# Fitting an antibody to a charged patch on a GNAT protein

How does an antibody grip a surface where acids and bases sit beside greasy side chains? Covering a charge costs it its water, so a binder must generally supply a polar partner while still fitting against the hydrocarbon nearby. That is the problem posed by this site on a Clostridium acetyltransferase (GNAT) domain-containing protein.

Target: MLSHKGTEAINADRLLLRRFELSDAYDMFKNWANDSEVTKFLSWKPHSSIEVTKEILEKWGNEYNNNIYNWAIELKEIGEVIGSICIVKLDEKNYSCEIGYCTSRIYWGKGIMSESLKAVIDYLFLK

Starting antibody Fv: VH: EVQLVQSGAEVKKPGASVKVSCKASGYAAPILWAYWVRQAPGQGLEWIGEINTDSGQTNFNEKFKSRATLTVDTSTSTAYLELSSLRSEDTAVYYCARGNSLKYWGQGTLVTVSS VL: DIQMTQSPSSLSASVGDRVTITCKASQNIDKFLAWFQQKPGKAPKGLIYSATKLFSGVPSRFSGSGSGTDFTLTISSLQPEDFATYYCQQGYELPPTFGQGTKVEIK

Backbone model:
Amino acid sequence: MLSHKGTEAINADRLLLRRFELSDAYDMFKNWANDSEVTKFLSWKPHSSIEVTKEILEKWGNEYNNNIYNWAIELKEIGEVIGSICIVKLDEKNYSCEIGYCTSRIYWGKGIMSESLKAVIDYLFLK
Amino acid sequence: EVQLVQSGAEVKKPGASVKVSCKASGYAAPILWAYWVRQAPGQGLEWIGEINTDSGQTNFNEKFKSRATLTVDTSTSTAYLELSSLRSEDTAVYYCARGNSLKYWGQGTLVTVSS
Amino acid sequence: DIQMTQSPSSLSASVGDRVTITCKASQNIDKFLAWFQQKPGKAPKGLIYSATKLFSGVPSRFSGSGSGTDFTLTISSLQPEDFATYYCQQGYELPPTFGQGTKVEIK
Repeated sequence: MLSHKGTEAINADRLLLRRFELSDAYDMFKNWANDSEVTKFLSWKPHSSIEVTKEILEKWGNEYNNNIYNWAIELKEIGEVIGSICIVKLDEKNYSCEIGYCTSRIYWGKGIMSESLKAVIDYLFLK
Repeated sequence: EVQLVQSGAEVKKPGASVKVSCKASGYAAPILWAYWVRQAPGQGLEWIGEINTDSGQTNFNEKFKSRATLTVDTSTSTAYLELSSLRSEDTAVYYCARGNSLKYWGQGTLVTVSS
Repeated sequence: DIQMTQSPSSLSASVGDRVTITCKASQNIDKFLAWFQQKPGKAPKGLIYSATKLFSGVPSRFSGSGSGTDFTLTISSLQPEDFATYYCQQGYELPPTFGQGTKVEIK
């Protein structure tokens, strides 16, 4: 049985996975949310302004009380939020889930997804 | 360690241009945005502009927009600020910085504009 | 442009003193505020970002507080290496702007 409850902080090697805060809006906007090359593989449009990003983060902040799984990916070396990883679907019976993930393009191919995914899977299915 | 090493001091006449370089080294992960800030003698800090080192997208303080050019050379990890039509009030130390919160700073480049 | 006003412009203090510097924004900037330390002849060094978060390697005697328009940097027990000029900076909108600075001098 899964023992986790929503989005708890996960300390990985290079990364801190944590809940989004409103103050993350600047990093999110600058690092990936306004980049059409990142968002073309997502179900949402690029953010046209930082105010759109702030609105999204306010919404997500309210949803954490409902045990959602939505992490900011903070790169510890530079102290910036560089992407997000979330659970789209969770099947506790079959120990499976669908993951949503995106990062700034500059971090593609650098093992960030692998590290994030491992940390989330370990959190969900291991203790 | 992340290090930002800037080009040396410059002495220029009014009307000339100056190009300051900032070479980044020593970080395991790339840092997306580079920033430029200046400080006139005895004065505070003034933001000049920023450049996305991947896309080349720039934003400028309107005060400098008509005279400033920001570029990057990703093969050498070097950012450049070029400021044209120099005036005596452009005399300042010019700093590069990296990271959205300006975590890493170069040592500064003194640009003196005098006749 | 958002104006950032620091108080005081300068202060004198002794080693061991608690020092407080304030920064006021001309409009609401949420928590998009950073603090920097600058020693003569040196580049600025980041202390605090997002109003309250310490940069890595910054001593715990430094703390930041505030949100909206009123912000405070506190040094709980001043050390000899803390005599410097301190700047606040808003990152809420372009152009980012700095306070005029607060010089902390030895008494």

All structures and effects on binding here are computed by a model, not measured. Numbering is sequential along each chain. Antibody residues are marked heavy or light, and the rest are the target's. Each round makes swaps in the template, the best design so far.

## Round 1

Heavy L32W + heavy N100K is predicted to impair binding severely. The model cannot place the antibody reliably. In the template, heavy L32 rests on I106, while heavy N100 hydrogen-bonds to D27, N31 and E80. Larger side chains may not fit, though either swap could be responsible.

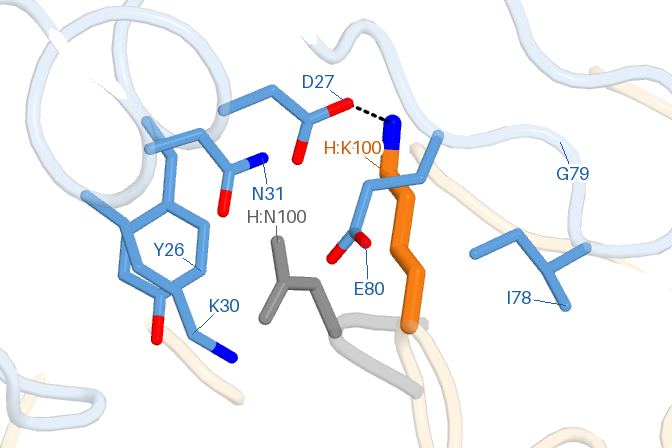
Heavy N100K near target D27, N31 and E80, with the old side chain gray, the new one orange and target residues blue. Here and below, any dashes link polar atoms that lie close in one sampled model; the discussion ignores those that don't recur across predictions.

## Round 2

With heavy D54L + light G91L, predicted binding is improved, and this becomes the template. Heavy 54 trades a salt bridge to R105 for packing against it, and light L91 leans on Y26, which glycine only grazed. Both plausibly add nonpolar contact, since even arginine has a hydrocarbon stem.

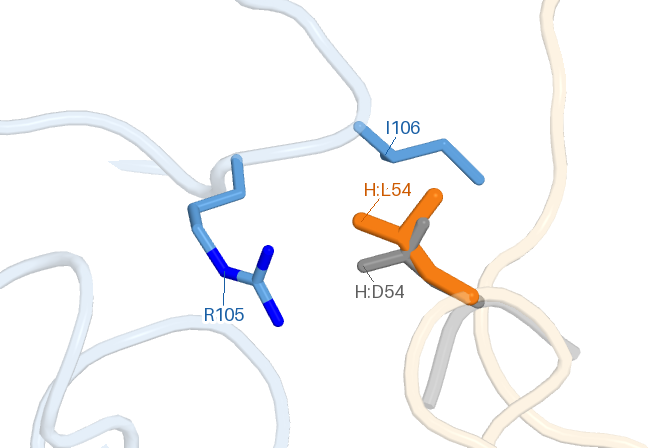
Heavy D54L beside target R105 and I106.

## Round 3

Heavy P30Y + heavy L32R + light S50N + light Y92I weakens the modelled interaction. Heavy R32 gains a salt bridge to D35 but sits near the similarly positive R105. Light I92 loses tyrosine's hydrogen bond to E51, and the heavy backbone lets go of E77. No single culprit emerges.

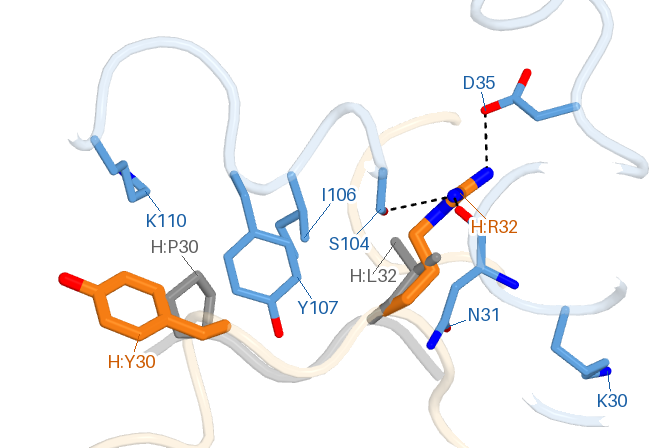
Heavy L32R and P30Y near target D35, I106 and Y107.

## Round 4

Heavy A28F + heavy W33L + heavy N100T + light L91T leaves predicted binding about the same, so the template stays. Heavy T100 still hydrogen-bonds to D27 and E80, suggesting that a small polar substitute can serve. Heavy F28 gains packing on L75 and Y107, while heavy L33 loses the bond to K30's backbone.

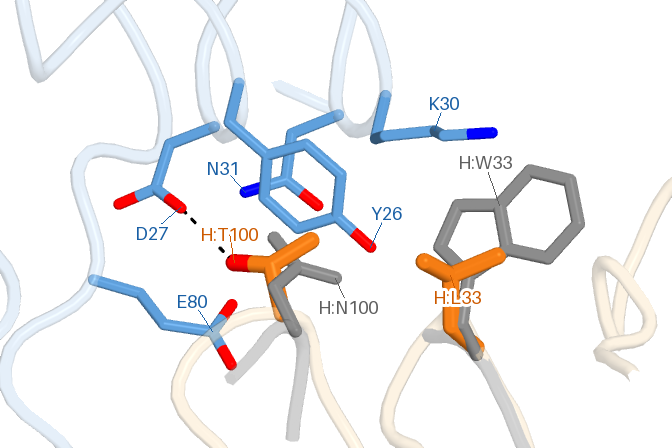
Heavy N100T and W33L with target D27, K30 and E80.

## Round 5

Heavy Y27H + heavy W33Y + heavy N100I + light F32V is predicted to bind more weakly. Heavy Y33 preserves tryptophan's contacts, but heavy I100 has no side-chain hydrogen bonds to offer D27, N31 or E80. Light V32 also falls short of A25, Y26 and I50. Either loss could matter.

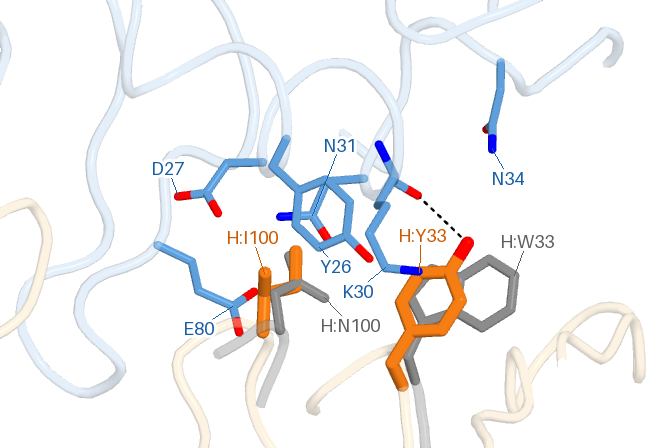
Heavy N100I and W33Y among target D27, K30, N31 and E80.

## Round 6

After heavy L54G + light F32Y + light S50A + light Y92R, predicted binding is essentially unchanged, and the template stands. Light R92 turns a hydrogen bond with E51 into a salt bridge, while heavy G54 gives up the packing on R105. Gains and losses may cancel.

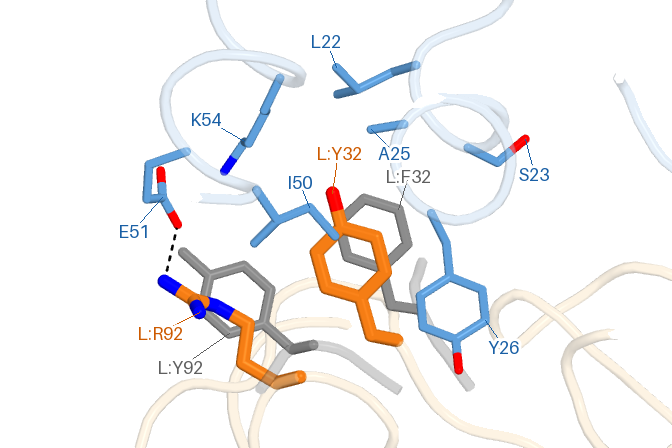
Light F32Y and Y92R near target Y26, I50 and E51.

## Round 7

Heavy L32Y + light L91Q is less likely to bind, by the model. Heavy Y32 keeps leucine's packing and adds a hydrogen bond to D35, and light Q91 still meets Y26. Light D30 stops packing on K54, but the contacts offer no clear explanation.

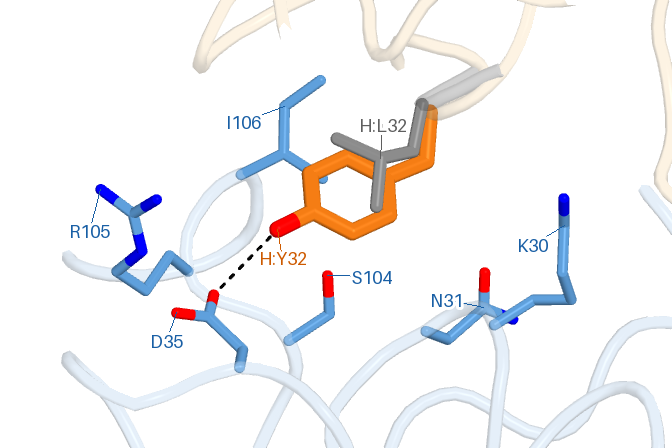
Heavy L32Y near target N31, D35 and I106.

## Round 8

Light S50M + light Y92L makes little difference to predicted binding and is not kept. Light M50 settles against S23, while light L92 loses the bond to E51 and only brushes I50. That bond appears dispensable, unless the methionine compensates.

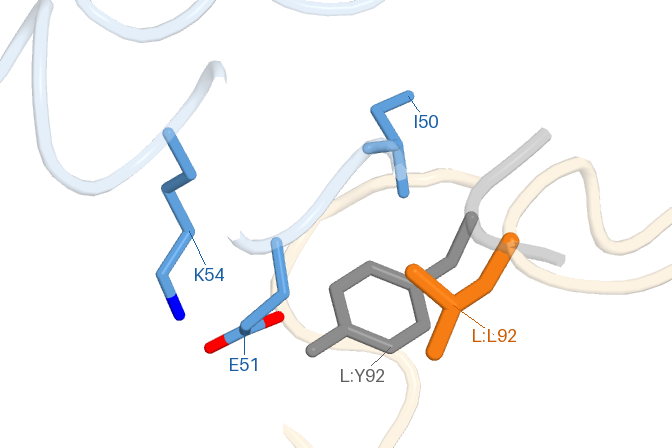
Light Y92L beside target I50, E51 and K54.

## Round 9

With heavy Y27D + heavy W33D + heavy E50W + light K53H, the modelled interaction gets much weaker. Heavy D33 nearly loses touch with K30, and heavy W50 replaces a salt bridge to that lysine with packing. Light H53 reduces the salt bridge with E21 to a hydrogen bond. Dismantling the grip on K30 is a plausible cause.

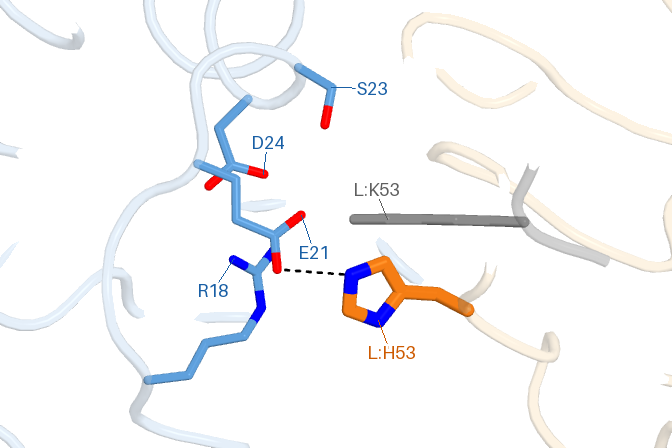
Light K53H near target R18 and E21.

## Round 10

Heavy L32Y + heavy N100Y sharply reduces predicted binding, leaving no trustworthy arrangement of the complex. Heavy Y32 still allowed one in round 7, so suspicion falls on heavy 100, where a ring may crowd the polar site that asparagine fits.

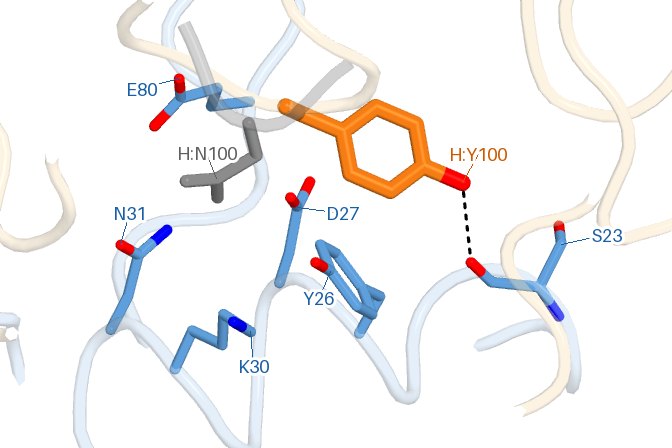
Heavy N100Y among target Y26, D27, N31 and E80.

## Round 11

Predicted binding holds roughly level with heavy P30S + heavy Y35N, and the template stays. Heavy S30 sheds proline's packing on I106, Y107 and K110 but keeps the backbone bond to Y107. Heavy N35 loses only glancing contacts. Neither original side chain seems essential.

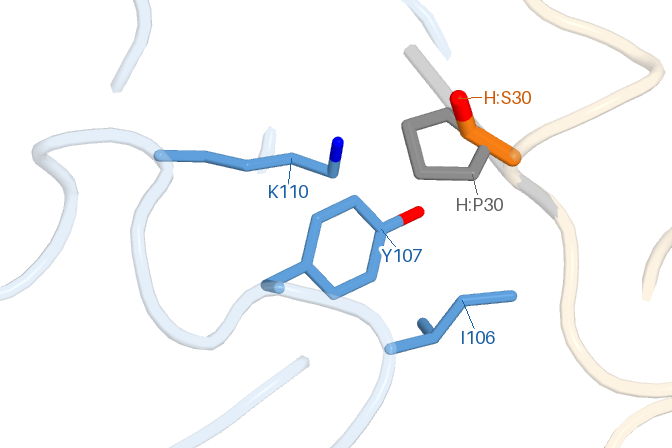
Heavy P30S near target I106, Y107 and K110.

## Round 12

Heavy P30Q + heavy G99N is predicted to bind more tightly and becomes the template. Heavy Q30 keeps just the backbone bond to Y107, as serine did. Heavy N99 hydrogen-bonds to E80 and the backbone of I78, where glycine offered almost nothing. It is the likelier contributor, even though heavy N100 loses a bond to E80.

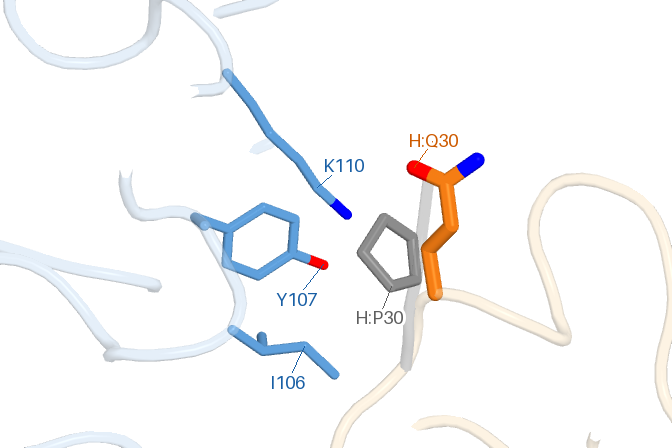
Heavy P30Q beside target I106, Y107 and K110.

## Round 13

Heavy L54D + heavy N99P + light F55Y + light L91N is predicted to impair binding. Heavy P99 packs on I78 and E80 but cannot donate hydrogen bonds, a likely cost. Heavy D54 restores the salt bridge to R105 without rescuing the design, and both light swaps keep their partners.

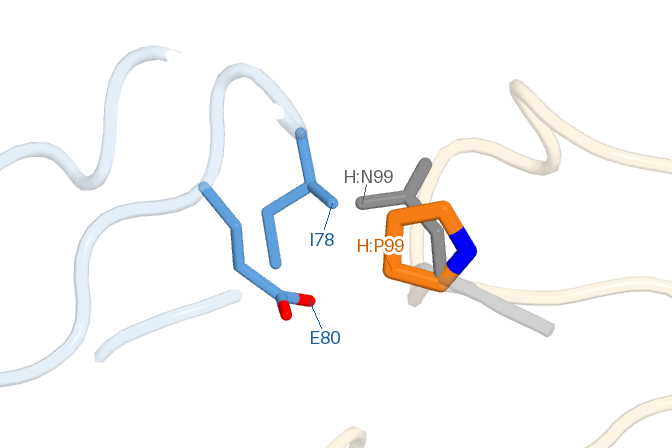
Heavy N99P against target I78 and E80.

## Round 14

For heavy Y27K + light Y49I, predicted binding is greatly reduced. Heavy K27 gains a salt bridge to E77, but light I49 loses tyrosine's hydrogen bond to E74 and its packing on E74 and G79. That framework tyrosine may matter more than the new charge pair, although neither swap is tested alone.

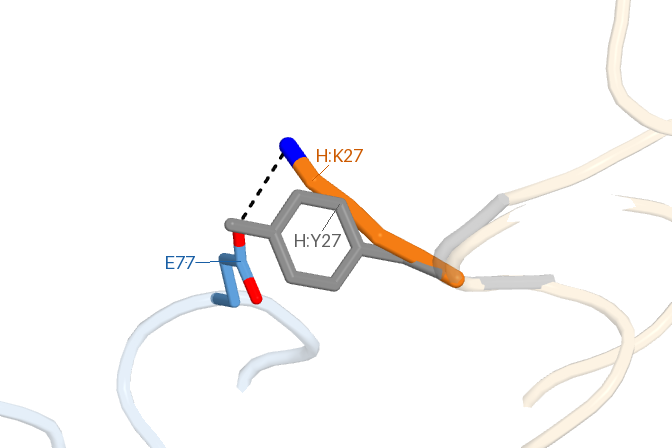
Heavy Y27K next to target E77.

## Round 15

Heavy I31L + heavy L32I + light D30N + light L33F strengthens the modelled interaction, giving a new template. Heavy I32 still packs on N31 and I106, and light N30 on L22. Heavy L31 loosens from I78, and light F33 has no lasting target contact. Elsewhere, heavy Q30 gains a hydrogen bond to K110 and heavy N99 packs on E80, so the benefit may be indirect.

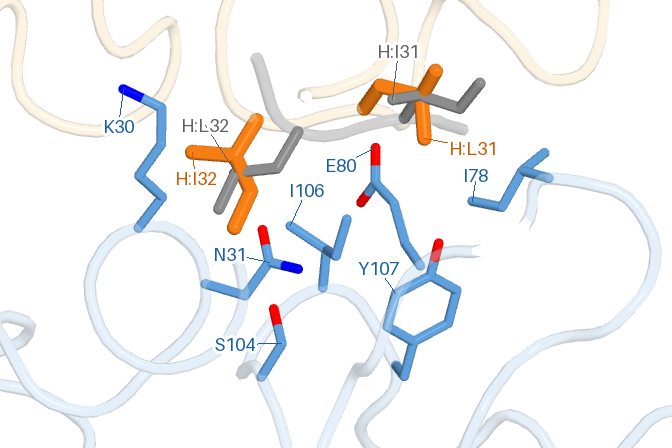
Heavy L32I and I31L near target N31, I78 and I106.

## Round 16

Heavy N99D + light Y92H is far less likely to bind, by the model. Light H92 keeps the backbone bond to K54 but loses the packing. Heavy D99 has nearly asparagine's shape, yet replaces the hydrogen bonds to I78 and E80 with a negative charge beside E80. Repulsion is the probable explanation.

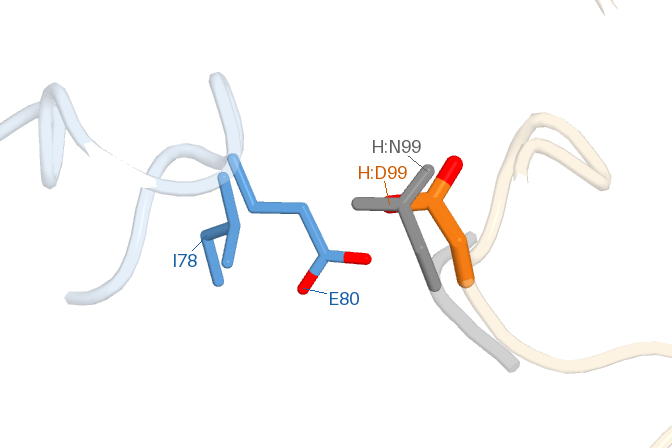
Heavy N99D facing target I78 and E80.

## What this target wants

The best design comes from round 15 and is predicted to bind far more tightly than the start. It carries heavy P30Q + I31L + L32I + D54L + G99N and light D30N + L33F + G91L.

Final design: VH: EVQLVQSGAEVKKPGASVKVSCKASGYAAQLIWAYWVRQAPGQGLEWIGEINTLSGQTNFNEKFKSRATLTVDTSTSTAYLELSSLRSEDTAVYYCARNNSLKYWGQGTLVTVSS VL: DIQMTQSPSSLSASVGDRVTITCKASQNINKFFAWFQQKPGKAPKGLIYSATKLFSGVPSRFSGSGSGTDFTLTISSLQPEDFATYYCQQLYELPPTFGQGTKVEIK

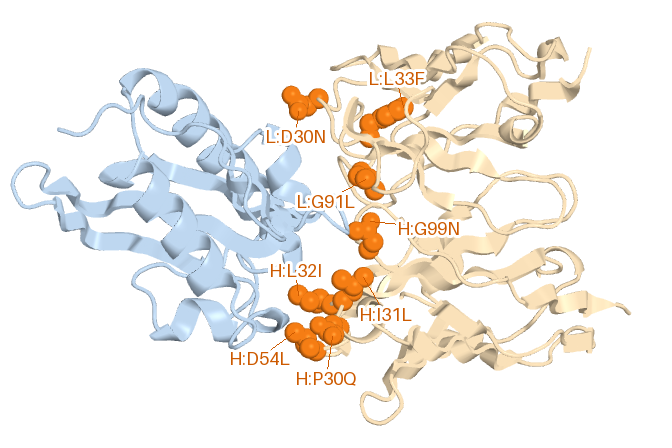
The final complex, target pale blue and antibody pale orange, with side chains that differ from the start as orange spheres.

The predictions favor small, neutral hydrogen-bonding side chains at heavy 99 and 100, facing D27, N31 and E80. They also favor keeping heavy W33 and E50 on K30, light Y49 on E74, and light K53 on E21.

Around these polar contacts, the preferred design uses nonpolar packing: heavy I32 and L54 against I106 and R105, and light F32 and L91 against Y26. Heavy 30 and light 50 and 92 appear more tolerant.

Because the swaps come in groups, these preferences remain inferences. The model argues against an acid at heavy 99, long or bulky residues at heavy 32 and 100, and assuming that an extra salt bridge will improve predicted binding.